A tryptophan on a β-strand of the target, a bacterial ParE-like toxin domain-containing protein, marks a site where hydrophobic strand residues meet helices and loops bearing charged side chains. The binder is a 123-residue nanobody.

Target sequence: MISRTAERFRKLLADLPKETQRQAREAYAQFKKDPYYPGLHFKRVHSKRPIYAVRISREYRALGIQQDSEIIWFWVGSHTDYDNILKQLRHA

Starting binder: EVQLLESGGGEVQPGGSLRLSCAASGFTFSDATMSWYRQAPGKQREWVSTIKSDGSTSYAESVKGRFTISRDNAKNTLYLQMSSLRAEDTAVYYCAKSHEFDVRGIRIPIIYWGQGTLVTVKP

Co-folded model of the target and the binder:
């Protein structure tokens, strides 16, 4: 699976704490080696749209869209913001 | 974490004015598209006004000429100046940060909401 980041994802990441940025880079590298590594918690989070999540750390998550053999990470943020976004997506 | 905290709501007579503020943190405010929404009792939340990062503004027809949205990027604060208030403007007003992600033609709107501030225009 080819793993890419959208420009907006990179901007969102730059706004996070430096340690979280380091953890995101580690998670990205681990995803490229093995998307199903258990610590990543890679999973589909929307029933109709191909939206997936991974765990960056206890307090941070990332969201991506999978198309064909590629995933594009478009969002990263706090677990609180992630939960609210998932609620929005389920009702949309 | 995105945090949006509205203030400035209260009771006002018809024809009166109020200025709402929204203190923002947890993101680069100057890059964000910011909006006001409102929700009257028993109604759906409706869009009021938007200000983009370049300063361009837009308004719902029901508030044009009466409400002015503005931002102060140095203070990370969004404002809504409300004038000529009417009973129909009574609502909880919400600050919102929004972005529509476009990932290879798939559009995902994401909105972050504040807690809201109540504006009551007396009958």
């Amino acid at each position: 699976m080819i793993s890419r980041t959208a420009e907006r994802f990179r901007k969102l990441l730059a706004d996070l704490p430096k340690e979280t940025q380091r953890q995101a880079r580690e998670a990205y590298a681990q995803f490229k080696k093995d998307p199903y590594y258990p610590g990543l918690h890679f999973k589909r989070v929307h029933s109709k749209r191909p939206i997936y999540a991974v765990r960056i750390s206890r307090e941070y998550r990332a969201l991506g869209i999978q198309q064909d053999s590629e995933i594009i990470w478009f969002w990263v943020g706090s677990h609180t913001d992630y939960d609210n976004i998932l609620k929005q997506l389920r009702h949309a | 974490e995105v945090q949006l905290l509205e203030s400035g709501g209260g009771e006002v007579q018809p024809g009166g004015s109020l200025r709402l503020s929204c203190a923002a943190s947890g993101f680069t405010f100057s890059d964000a598209t910011m909006s006001w929404y409102r929700q009257a009792p028993g109604k759906q939340r409706e869009w009021v006004s938007t200000i983009k990062s370049d300063g361009s503004t837009s308004y719902a027809e029901s508030v044009k000429g009466r409400f002015t949205i503005s931002r102060d990027n140095a203070k990370n604060t969004l404002y809504l100046q409300m004038s000529s208030l009417r009973a129909e403007d009574t609502a909880v007003y919400y600050c919102a940060k929004s972005h529509e992600f476009d990932v290879r033609g798939i559009r995902i709107p994401i909105i972050y909401w504040g807690q809201g501030t109540l504006v009551t225009v007396k009958p």

All structures are computed, and every statement about binding comes from a prediction of the interface, not a measurement. Numbering is sequential along each chain and follows no antibody scheme.

At the start, the binder's CDR3 loop lies across target Ile65, Ile72, Phe74, Trp75 and Ile85, while CDR1 reaches target Asp15 and the N-terminus meets target Thr80 and Asp81. Each step makes replacements in the baseline, the best binder design so far.

## Step 1

His99 changes to Phe, Glu100 to Thr and Pro109 to Glu, all in CDR3. His99 rests against target Arg8, Glu100 has no stable contact, and Pro109 grazes target Gln88. Under these replacements, predicted binding is better, and the variant becomes the baseline.

Phe99 keeps target Arg8 and adds Leu12, Phe74 and Trp75, while binder Phe101 trades target Leu12 and Trp75 for Ala6. Binder Lys97 no longer sits near the like-charged target Arg8. Thr100 and Glu109 only brush the target, so hydrophobic packing by Phe99 is a plausible cause, though it is not isolated.

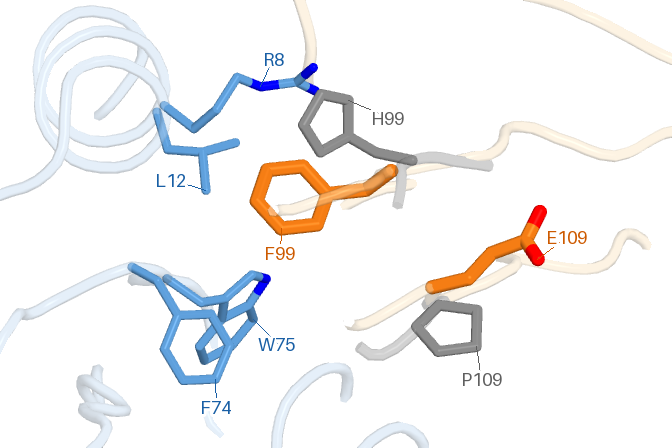
His99 to Phe and Pro109 to Glu, with old side chains gray, new ones orange, and target Arg8, Leu12, Phe74 and Trp75 blue. In every panel, a dashed line is a polar contact in that particular model; a bond that most other predictions lack is treated as absent in the text.

## Step 2

In CDR3, Val103 changes to Ile and Ile110 to Val. The old residues contact target Ile72 and Ile85, respectively. Versus the baseline, this variant is predicted to be much the weaker binder.

Both positions keep their partners, so the contacts do not explain the loss. The shorter Val110 may fill the space beside target Ile85 less well.

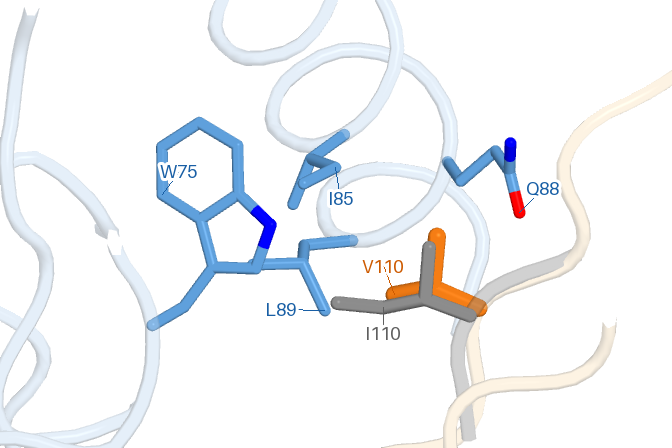
Ile110 to Val, with target Trp75, Ile85, Gln88 and Leu89.

## Step 3

The CDR3 replacements are Thr100 to Ser and Arg104 to Tyr. Thr100 grazes target Arg8, and Arg104 forms a salt bridge with target Glu70. Their computed effect is to weaken binding.

Ser100 makes a backbone hydrogen bond to target Arg8. Tyr104 hydrogen-bonds to target Glu70 and lies against Ile65, Gln67 and Ile72, while binder Ile106 loses target Gln67. The added contacts may not repay the loss of a charge pair.

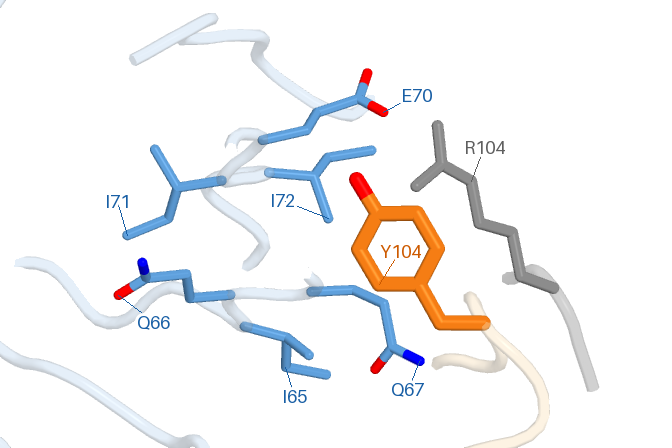
Arg104 to Tyr, with target Ile65, Gln67, Glu70 and Ile72.

## Step 4

Phe27 to Val in CDR1 accompanies Arg107 to Thr and Ile110 to Asp in CDR3. Phe27 skims target Asp15, Arg107 makes a backbone hydrogen bond to target Arg49, and Ile110 rests on target Ile85. The variant is expected to bind far less tightly than the baseline.

No reliable arrangement of the complex emerges. Placing a carboxylate against hydrophobic target Ile85 is a likely cost, although the other replacements may contribute.

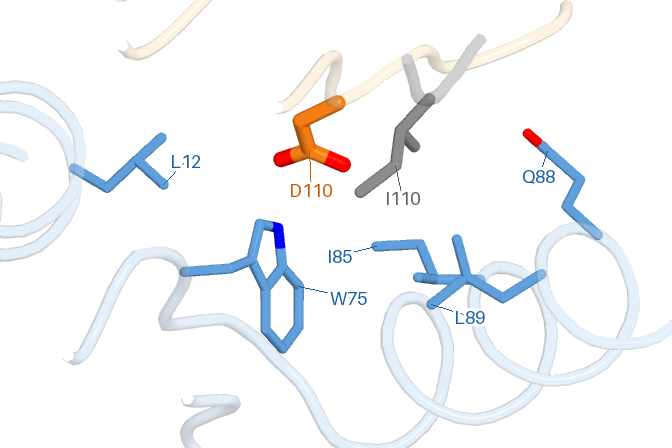
Ile110 to Asp, overlaid on the baseline pose, with target Trp75, Ile85 and Leu89.

## Step 5

Arg104 changes to Asn and Ile108 to Leu. In this part of CDR3, Arg104 pairs with target Glu70 and Ile108 covers target Ile65 and Phe74. The predicted outcome, relative to the baseline, is a large loss.

The binder cannot be placed with confidence. Asparagine lacks arginine's charge and reach, and leucine branches differently from isoleucine, so either could disturb the fit to the target's strands.

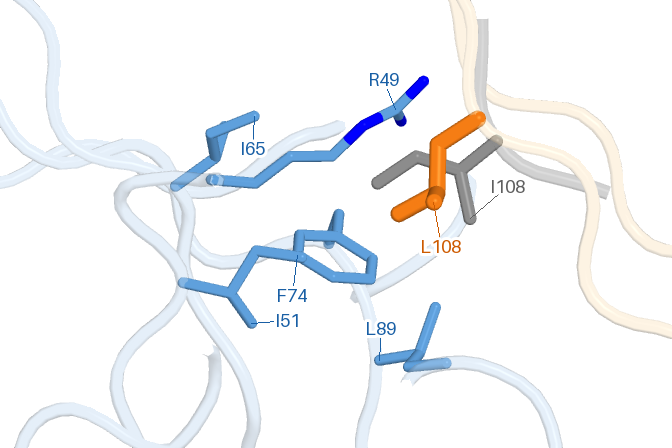
Ile108 to Leu, with target Ile51, Ile65, Phe74 and Leu89.

## Step 6

At the end of CDR3, Ile111 changes to Thr and Tyr112 to Arg. Ile111 makes a backbone hydrogen bond to target Gln88, while Tyr112 hydrogen-bonds to target Trp75 and lies against Asp81 and Ile85. Against the baseline, modelled binding is far weaker.

The pose is too uncertain to assign contacts. Arginine could in principle pair with target Asp81, but it probably cannot replace a ring that both packs and presents a hydroxyl.

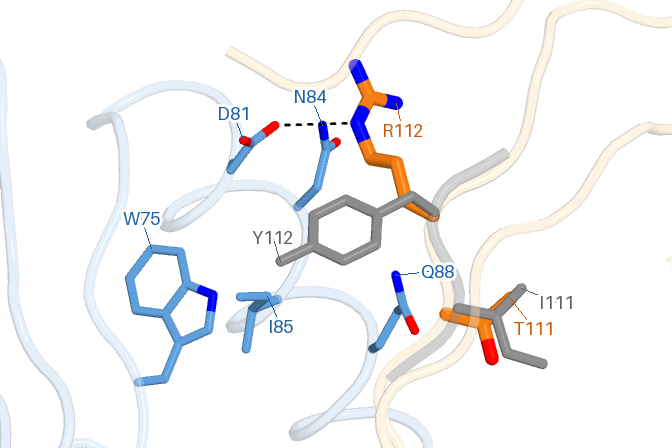
Tyr112 to Arg and Ile111 to Thr, with target Trp75, Asp81, Ile85 and Gln88.

## Step 7

Ala32 to Val in CDR1 joins Thr100 to Gly and Ile110 to Leu in CDR3. Ala32 has no lasting contact, Thr100 brushes target Arg8, and Ile110 meets target Ile85. Under these replacements, predicted binding is much worse.

No dependable pose results. Glycine may loosen the loop, valine may crowd CDR1, or leucine may fit poorly, and these possibilities cannot be separated.

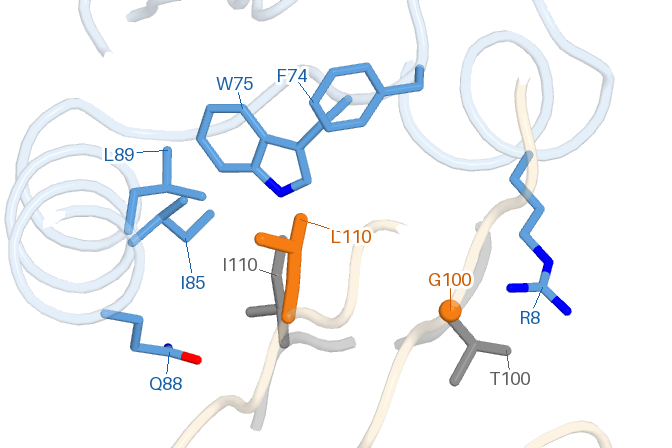
Ile110 to Leu and Thr100 to Gly, with target Arg8, Trp75 and Ile85.

## Step 8

Within CDR3, Asp102 changes to Tyr, Arg107 to Pro and Glu109 to Arg. Asp102 has no stable partner on the target, Arg107 has its backbone bond to target Arg49, and Glu109 grazes target Gln88. Versus the baseline, the variant is predicted to be a far weaker binder.

Its placement is unresolved. Proline restricts the backbone and removes an amide hydrogen, which could distort the loop. The other replacements also make the loop more positive.

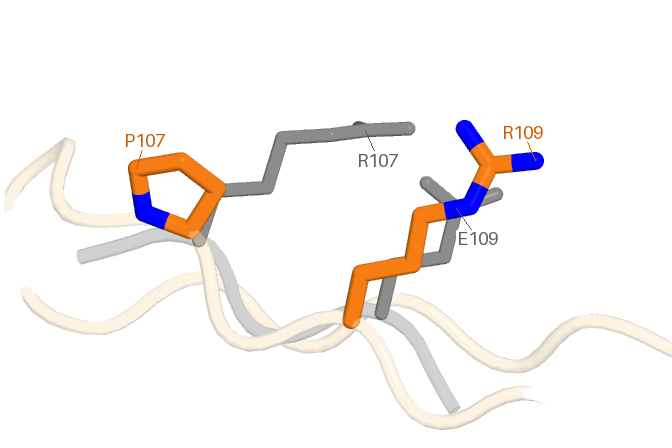
Arg107 to Pro and Glu109 to Arg, with no target residue close enough to draw.

## Step 9

Phe27 changes to Glu, Ile110 to Val and Tyr112 to Lys. Phe27 skims target Asp15, Ile110 contacts target Ile85, and Tyr112 engages target Trp75, Asp81 and Ile85. The computed effect is to weaken binding.

The binder shifts. Val110 keeps its partner, Glu27 makes a backbone hydrogen bond to target Asp15, and salt bridges join Lys112 to target Asp81 and binder Asp31 to target Lys11. These gains apparently fail to offset the lost tyrosine contacts, the lost N-terminal contacts with target Thr80 and Asp81, and the separation of binder Phe99 from target Leu12.

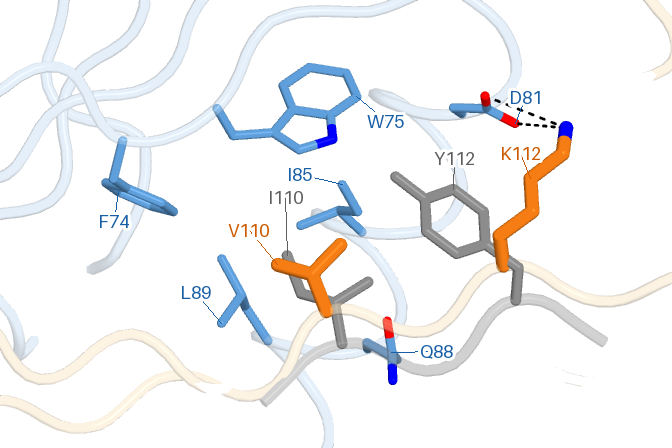
Ile110 to Val and Tyr112 to Lys, with target Trp75, Asp81 and Ile85.

## Step 10

The CDR3 replacements are Ile106 to Phe, Ile108 to Leu and Ile110 to Leu. Ile106 touches target Ile65 and Gln67, Ile108 touches target Ile65 and Phe74, and Ile110 touches target Ile85. The variant is expected to bind much less tightly than the baseline.

Phe106 now meets target Arg49, Ile51 and Ile65, Leu108 trades target Ile65 for Leu89, and Leu110 keeps its partner. Binder Arg107 loses its bond to target Arg49, and binder Tyr112 leaves target Ile85. All the new residues are hydrophobic, which suggests that shape matters too.

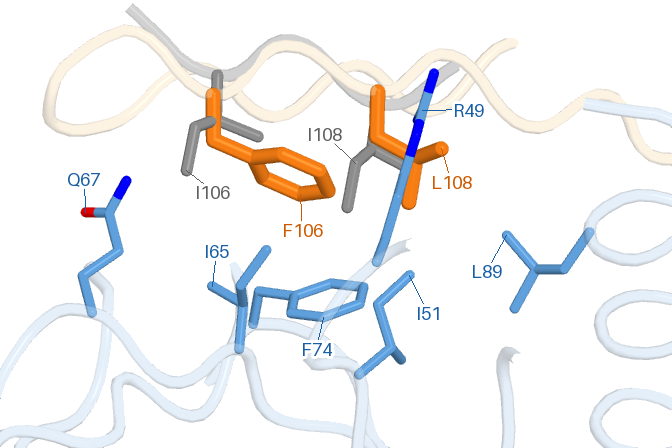
Ile106 to Phe and Ile108 to Leu, with target Arg49, Ile51, Ile65, Phe74 and Leu89.

## Step 11

In CDR3, Phe101 changes to Leu and Val103 to Ile. Phe101 lies against target Ala6 and Phe74, and Val103 against target Ile72. The predicted outcome, relative to the baseline, is a gain, and both replacements are carried forward.

Leu101 contacts target Arg8 and Phe74, and Ile103 spans target Ile65 and Ile72, although binder Phe99 loses target Phe74. The aliphatic pair may fit the strand surface more closely. Because Ile103 is accommodated here, Val110 becomes the likelier cause of the loss in step 2.

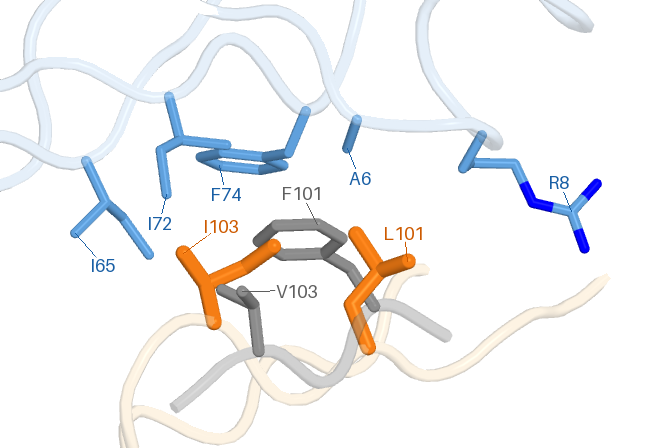
Phe101 to Leu and Val103 to Ile, with target Ala6, Arg8, Ile65, Ile72 and Phe74.

## Step 12

Ile106 changes to Phe and Ile110 to Leu. In the new baseline, Ile106 rests on target Pro50, Ile65 and Gln67, and Ile110 on target Ile85. Against that baseline, modelled binding is far weaker.

Phe106 exchanges target Pro50 and Gln67 for Arg49 and Ile51, and Leu110 adds target Leu89. Binder Ile108, though unchanged, loses target Ile65. As in step 10, the bulky ring may displace its neighbours, but Leu110 is present both times.

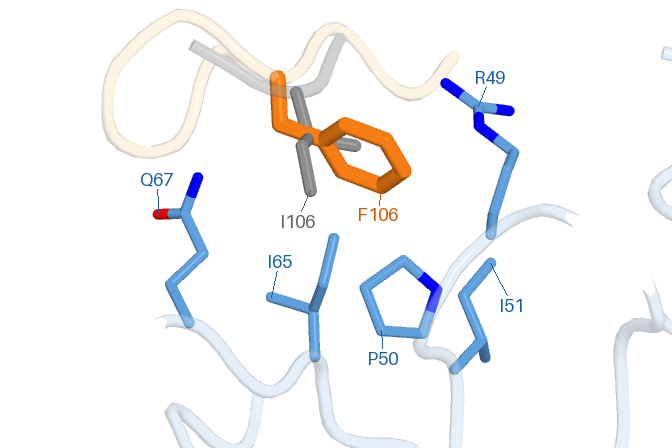
Ile106 to Phe, with target Arg49, Pro50, Ile51, Ile65 and Gln67.

## Step 13

Near the ends of CDR3, Phe99 changes to Trp, Ile111 to Leu and Tyr112 to Arg. Phe99 contacts target Arg8 and Leu12, Ile111 has its backbone bond to target Gln88, and Tyr112 engages target Trp75, Asp81 and Ile85. Under these replacements, predicted binding is much worse.

As in step 6, which shares Arg112, no trustworthy pose appears. Losing the tyrosine is therefore a likely cause, and tryptophan may also be too large at position 99.

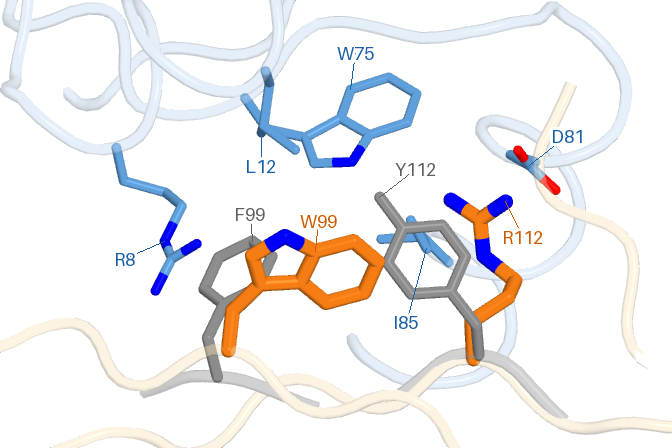
Tyr112 to Arg and Phe99 to Trp, overlaid on the baseline pose, with target Arg8, Leu12, Trp75, Asp81 and Ile85.

## Step 14

Phe27 to Ile in CDR1 accompanies Ile106 to Met in CDR3. Phe27 grazes target Asp15, and Ile106 covers target Pro50, Ile65 and Gln67. Versus the baseline, the variant is predicted to be a much weaker binder.

Ile27 has no stable contact, and Met106 loses target Gln67. Binder Phe99 gains target Trp75, but binder Lys97 approaches the like-charged target Arg8. That repulsion, methionine's flexibility, or a lost structural role of Phe27 could each contribute.

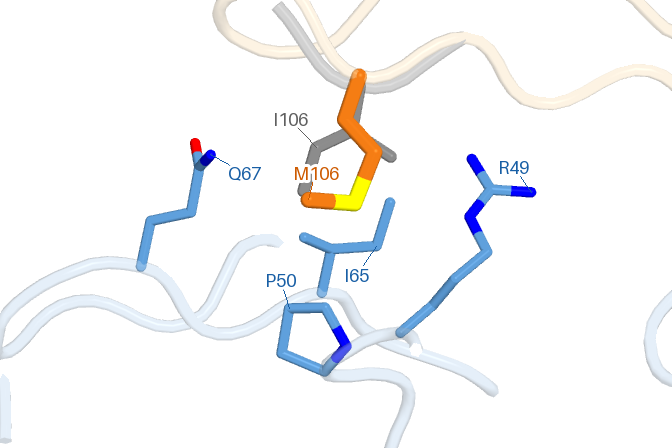
Ile106 to Met, with target Arg49, Pro50, Ile65 and Gln67.

## Step 15

Arg107 changes to Gly, Ile110 to Thr and Tyr112 to Lys. These CDR3 residues contact, in turn, target Arg49, target Ile85, and the target cluster of Trp75, Asp81 and Ile85. The computed effect is to weaken binding greatly.

The complex has no well-defined pose. A more flexible loop, with polar side chains replacing both partners of target Ile85, plausibly undermines this side of the interface.

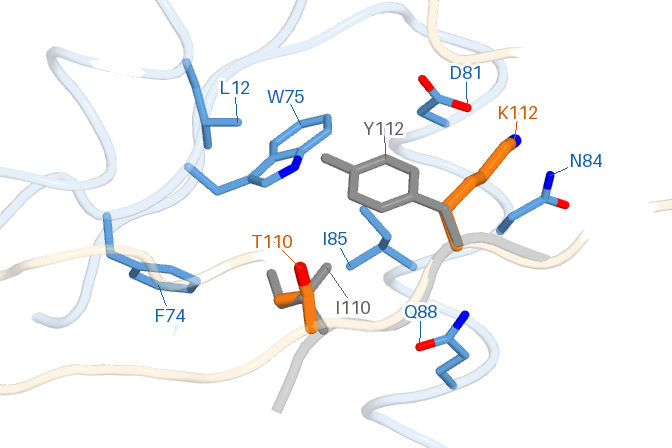
Ile110 to Thr and Tyr112 to Lys, overlaid on the baseline pose, with target Trp75, Asp81 and Ile85.

## Step 16

Thr28 to His in CDR1 joins Arg104 to Tyr and Arg107 to Glu in CDR3. Thr28 hydrogen-bonds to target Asp15, Arg104 pairs with target Glu70 and touches Ile72, and Arg107 has its backbone bond to target Arg49. The variant is expected to bind far less tightly than the baseline.

Its contacts cannot be read reliably. Removing positive charge probably suits the acidic target Asp68 and Glu70 poorly, and histidine may not reproduce threonine's hydrogen bonding.

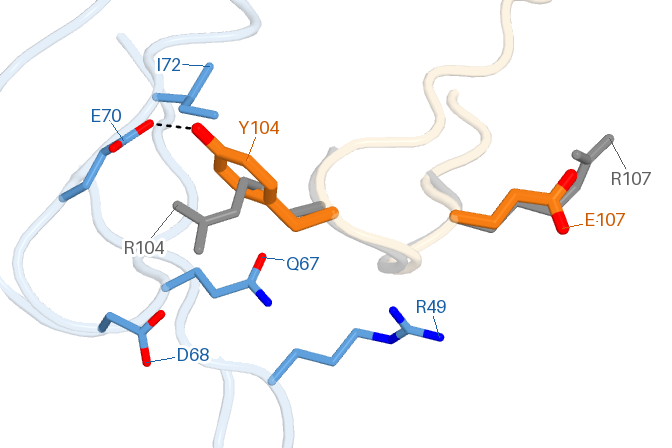
Arg104 to Tyr and Arg107 to Glu, with target Arg49, Asp68, Glu70 and Ile72.

## Step 17

In CDR3, Lys97 changes to Glu and Ile111 to Tyr. Lys97 brushes target Leu12, and Ile111 makes its backbone bond to target Gln88. The predicted outcome, relative to the baseline, is a large loss.

The binder moves, with Glu97 forming a salt bridge to target Arg49 and Tyr111 grazing target Ile65. The bond to target Gln88 disappears, and binder Ile106 leaves target Gln67. The new charge pair seems to come with a poorer overall fit.

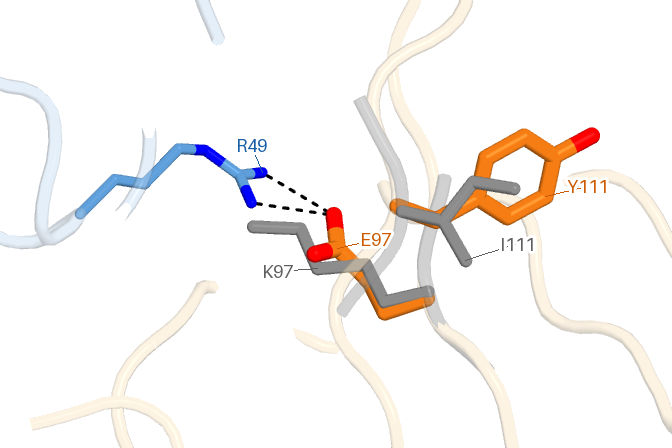
Ile111 to Tyr and Lys97 to Glu, with the baseline overlaid on the variant's pose and target Arg49 drawn.

## Step 18

Phe99 to His and Ile103 to Val restore starting residues in CDR3. Phe99 contacts target Arg8 and Leu12, and Ile103 contacts target Ile65 and Ile72. Against the baseline, modelled binding is far weaker.

Both positions keep these partners, and His99 adds a hydrogen bond to the backbone of target Phe74, while binder Ile106 loses target Pro50. The contacts explain little, but reduced hydrophobic burial would agree with steps 1 and 11.

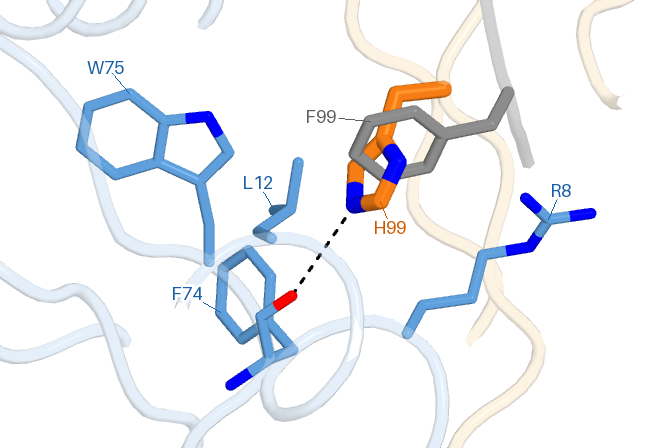
Phe99 to His, with target Arg8, Leu12, Phe74 and Trp75.

## Step 19

Gly26 changes to Ser in CDR1, and Thr57 to Ile in CDR2. Neither old residue has a lasting contact with the target. Under these replacements, predicted binding is better, and both are kept.

Ser26 only skims target Asp15, Ile57 makes no stable contact, and binder Glu1 loses target Ser78. The contacts do not account for the gain, which may be indirect.

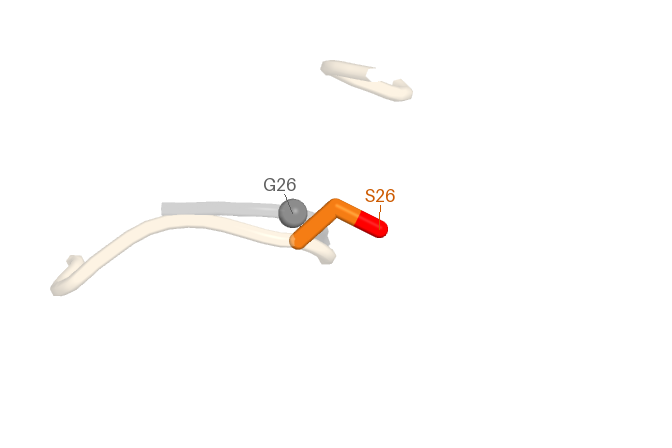
Gly26 to Ser, with no target residue close enough to draw.

## Design and target preferences

The best design overall comes from step 19 and is predicted to bind far better than the start. It carries Gly26 to Ser, Thr57 to Ile, His99 to Phe, Glu100 to Thr, Phe101 to Leu, Val103 to Ile and Pro109 to Glu.

Final binder: EVQLLESGGGEVQPGGSLRLSCAASSFTFSDATMSWYRQAPGKQREWVSTIKSDGSISYAESVKGRFTISRDNAKNTLYLQMSSLRAEDTAVYYCAKSFTLDIRGIRIEIIYWGQGTLVTVKP

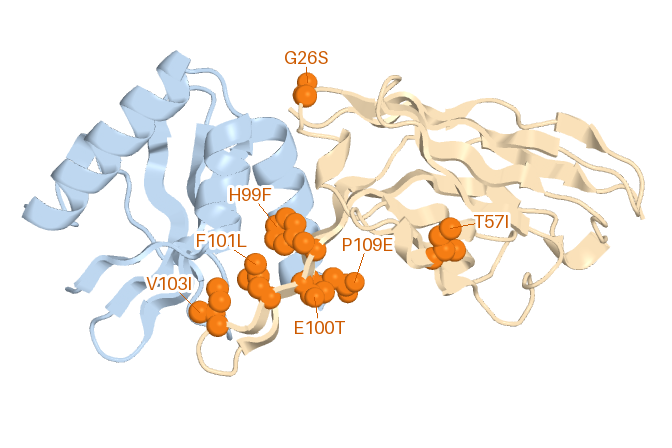
The final complex, with the target pale blue, the binder pale orange, and side chains that differ from the start as orange spheres.

The predictions favor a closely fitted hydrophobic CDR3, although no replacement is tested singly and each preference is inferred. Binder Phe99 covers target Arg8 and Leu12. Branched aliphatic residues, Leu101, Ile103, Ile106 and Ile108, share the surface around target Ile65, Ile72 and Phe74, and binder Ile110 meets target Ile85.

Around this core, they favor a positive Arg104 for target Asp68 and Glu70, an aromatic hydroxyl at Tyr112 for target Trp75, and a small hydrogen-bonding Thr28 for target Asp15. Backbone hydrogen bonds link binder Val2, Arg107 and Ile111 to target Asp81, Arg49 and Gln88, respectively.

The predictions disfavor every variant that replaces binder Phe27, Arg104, Ile106, Arg107, Ile108, Ile110, Ile111 or Tyr112, even with a similar side chain. They argue especially against reshaping these isoleucines, removing the charge at position 104, or exchanging the ring of Tyr112 for a charged side chain.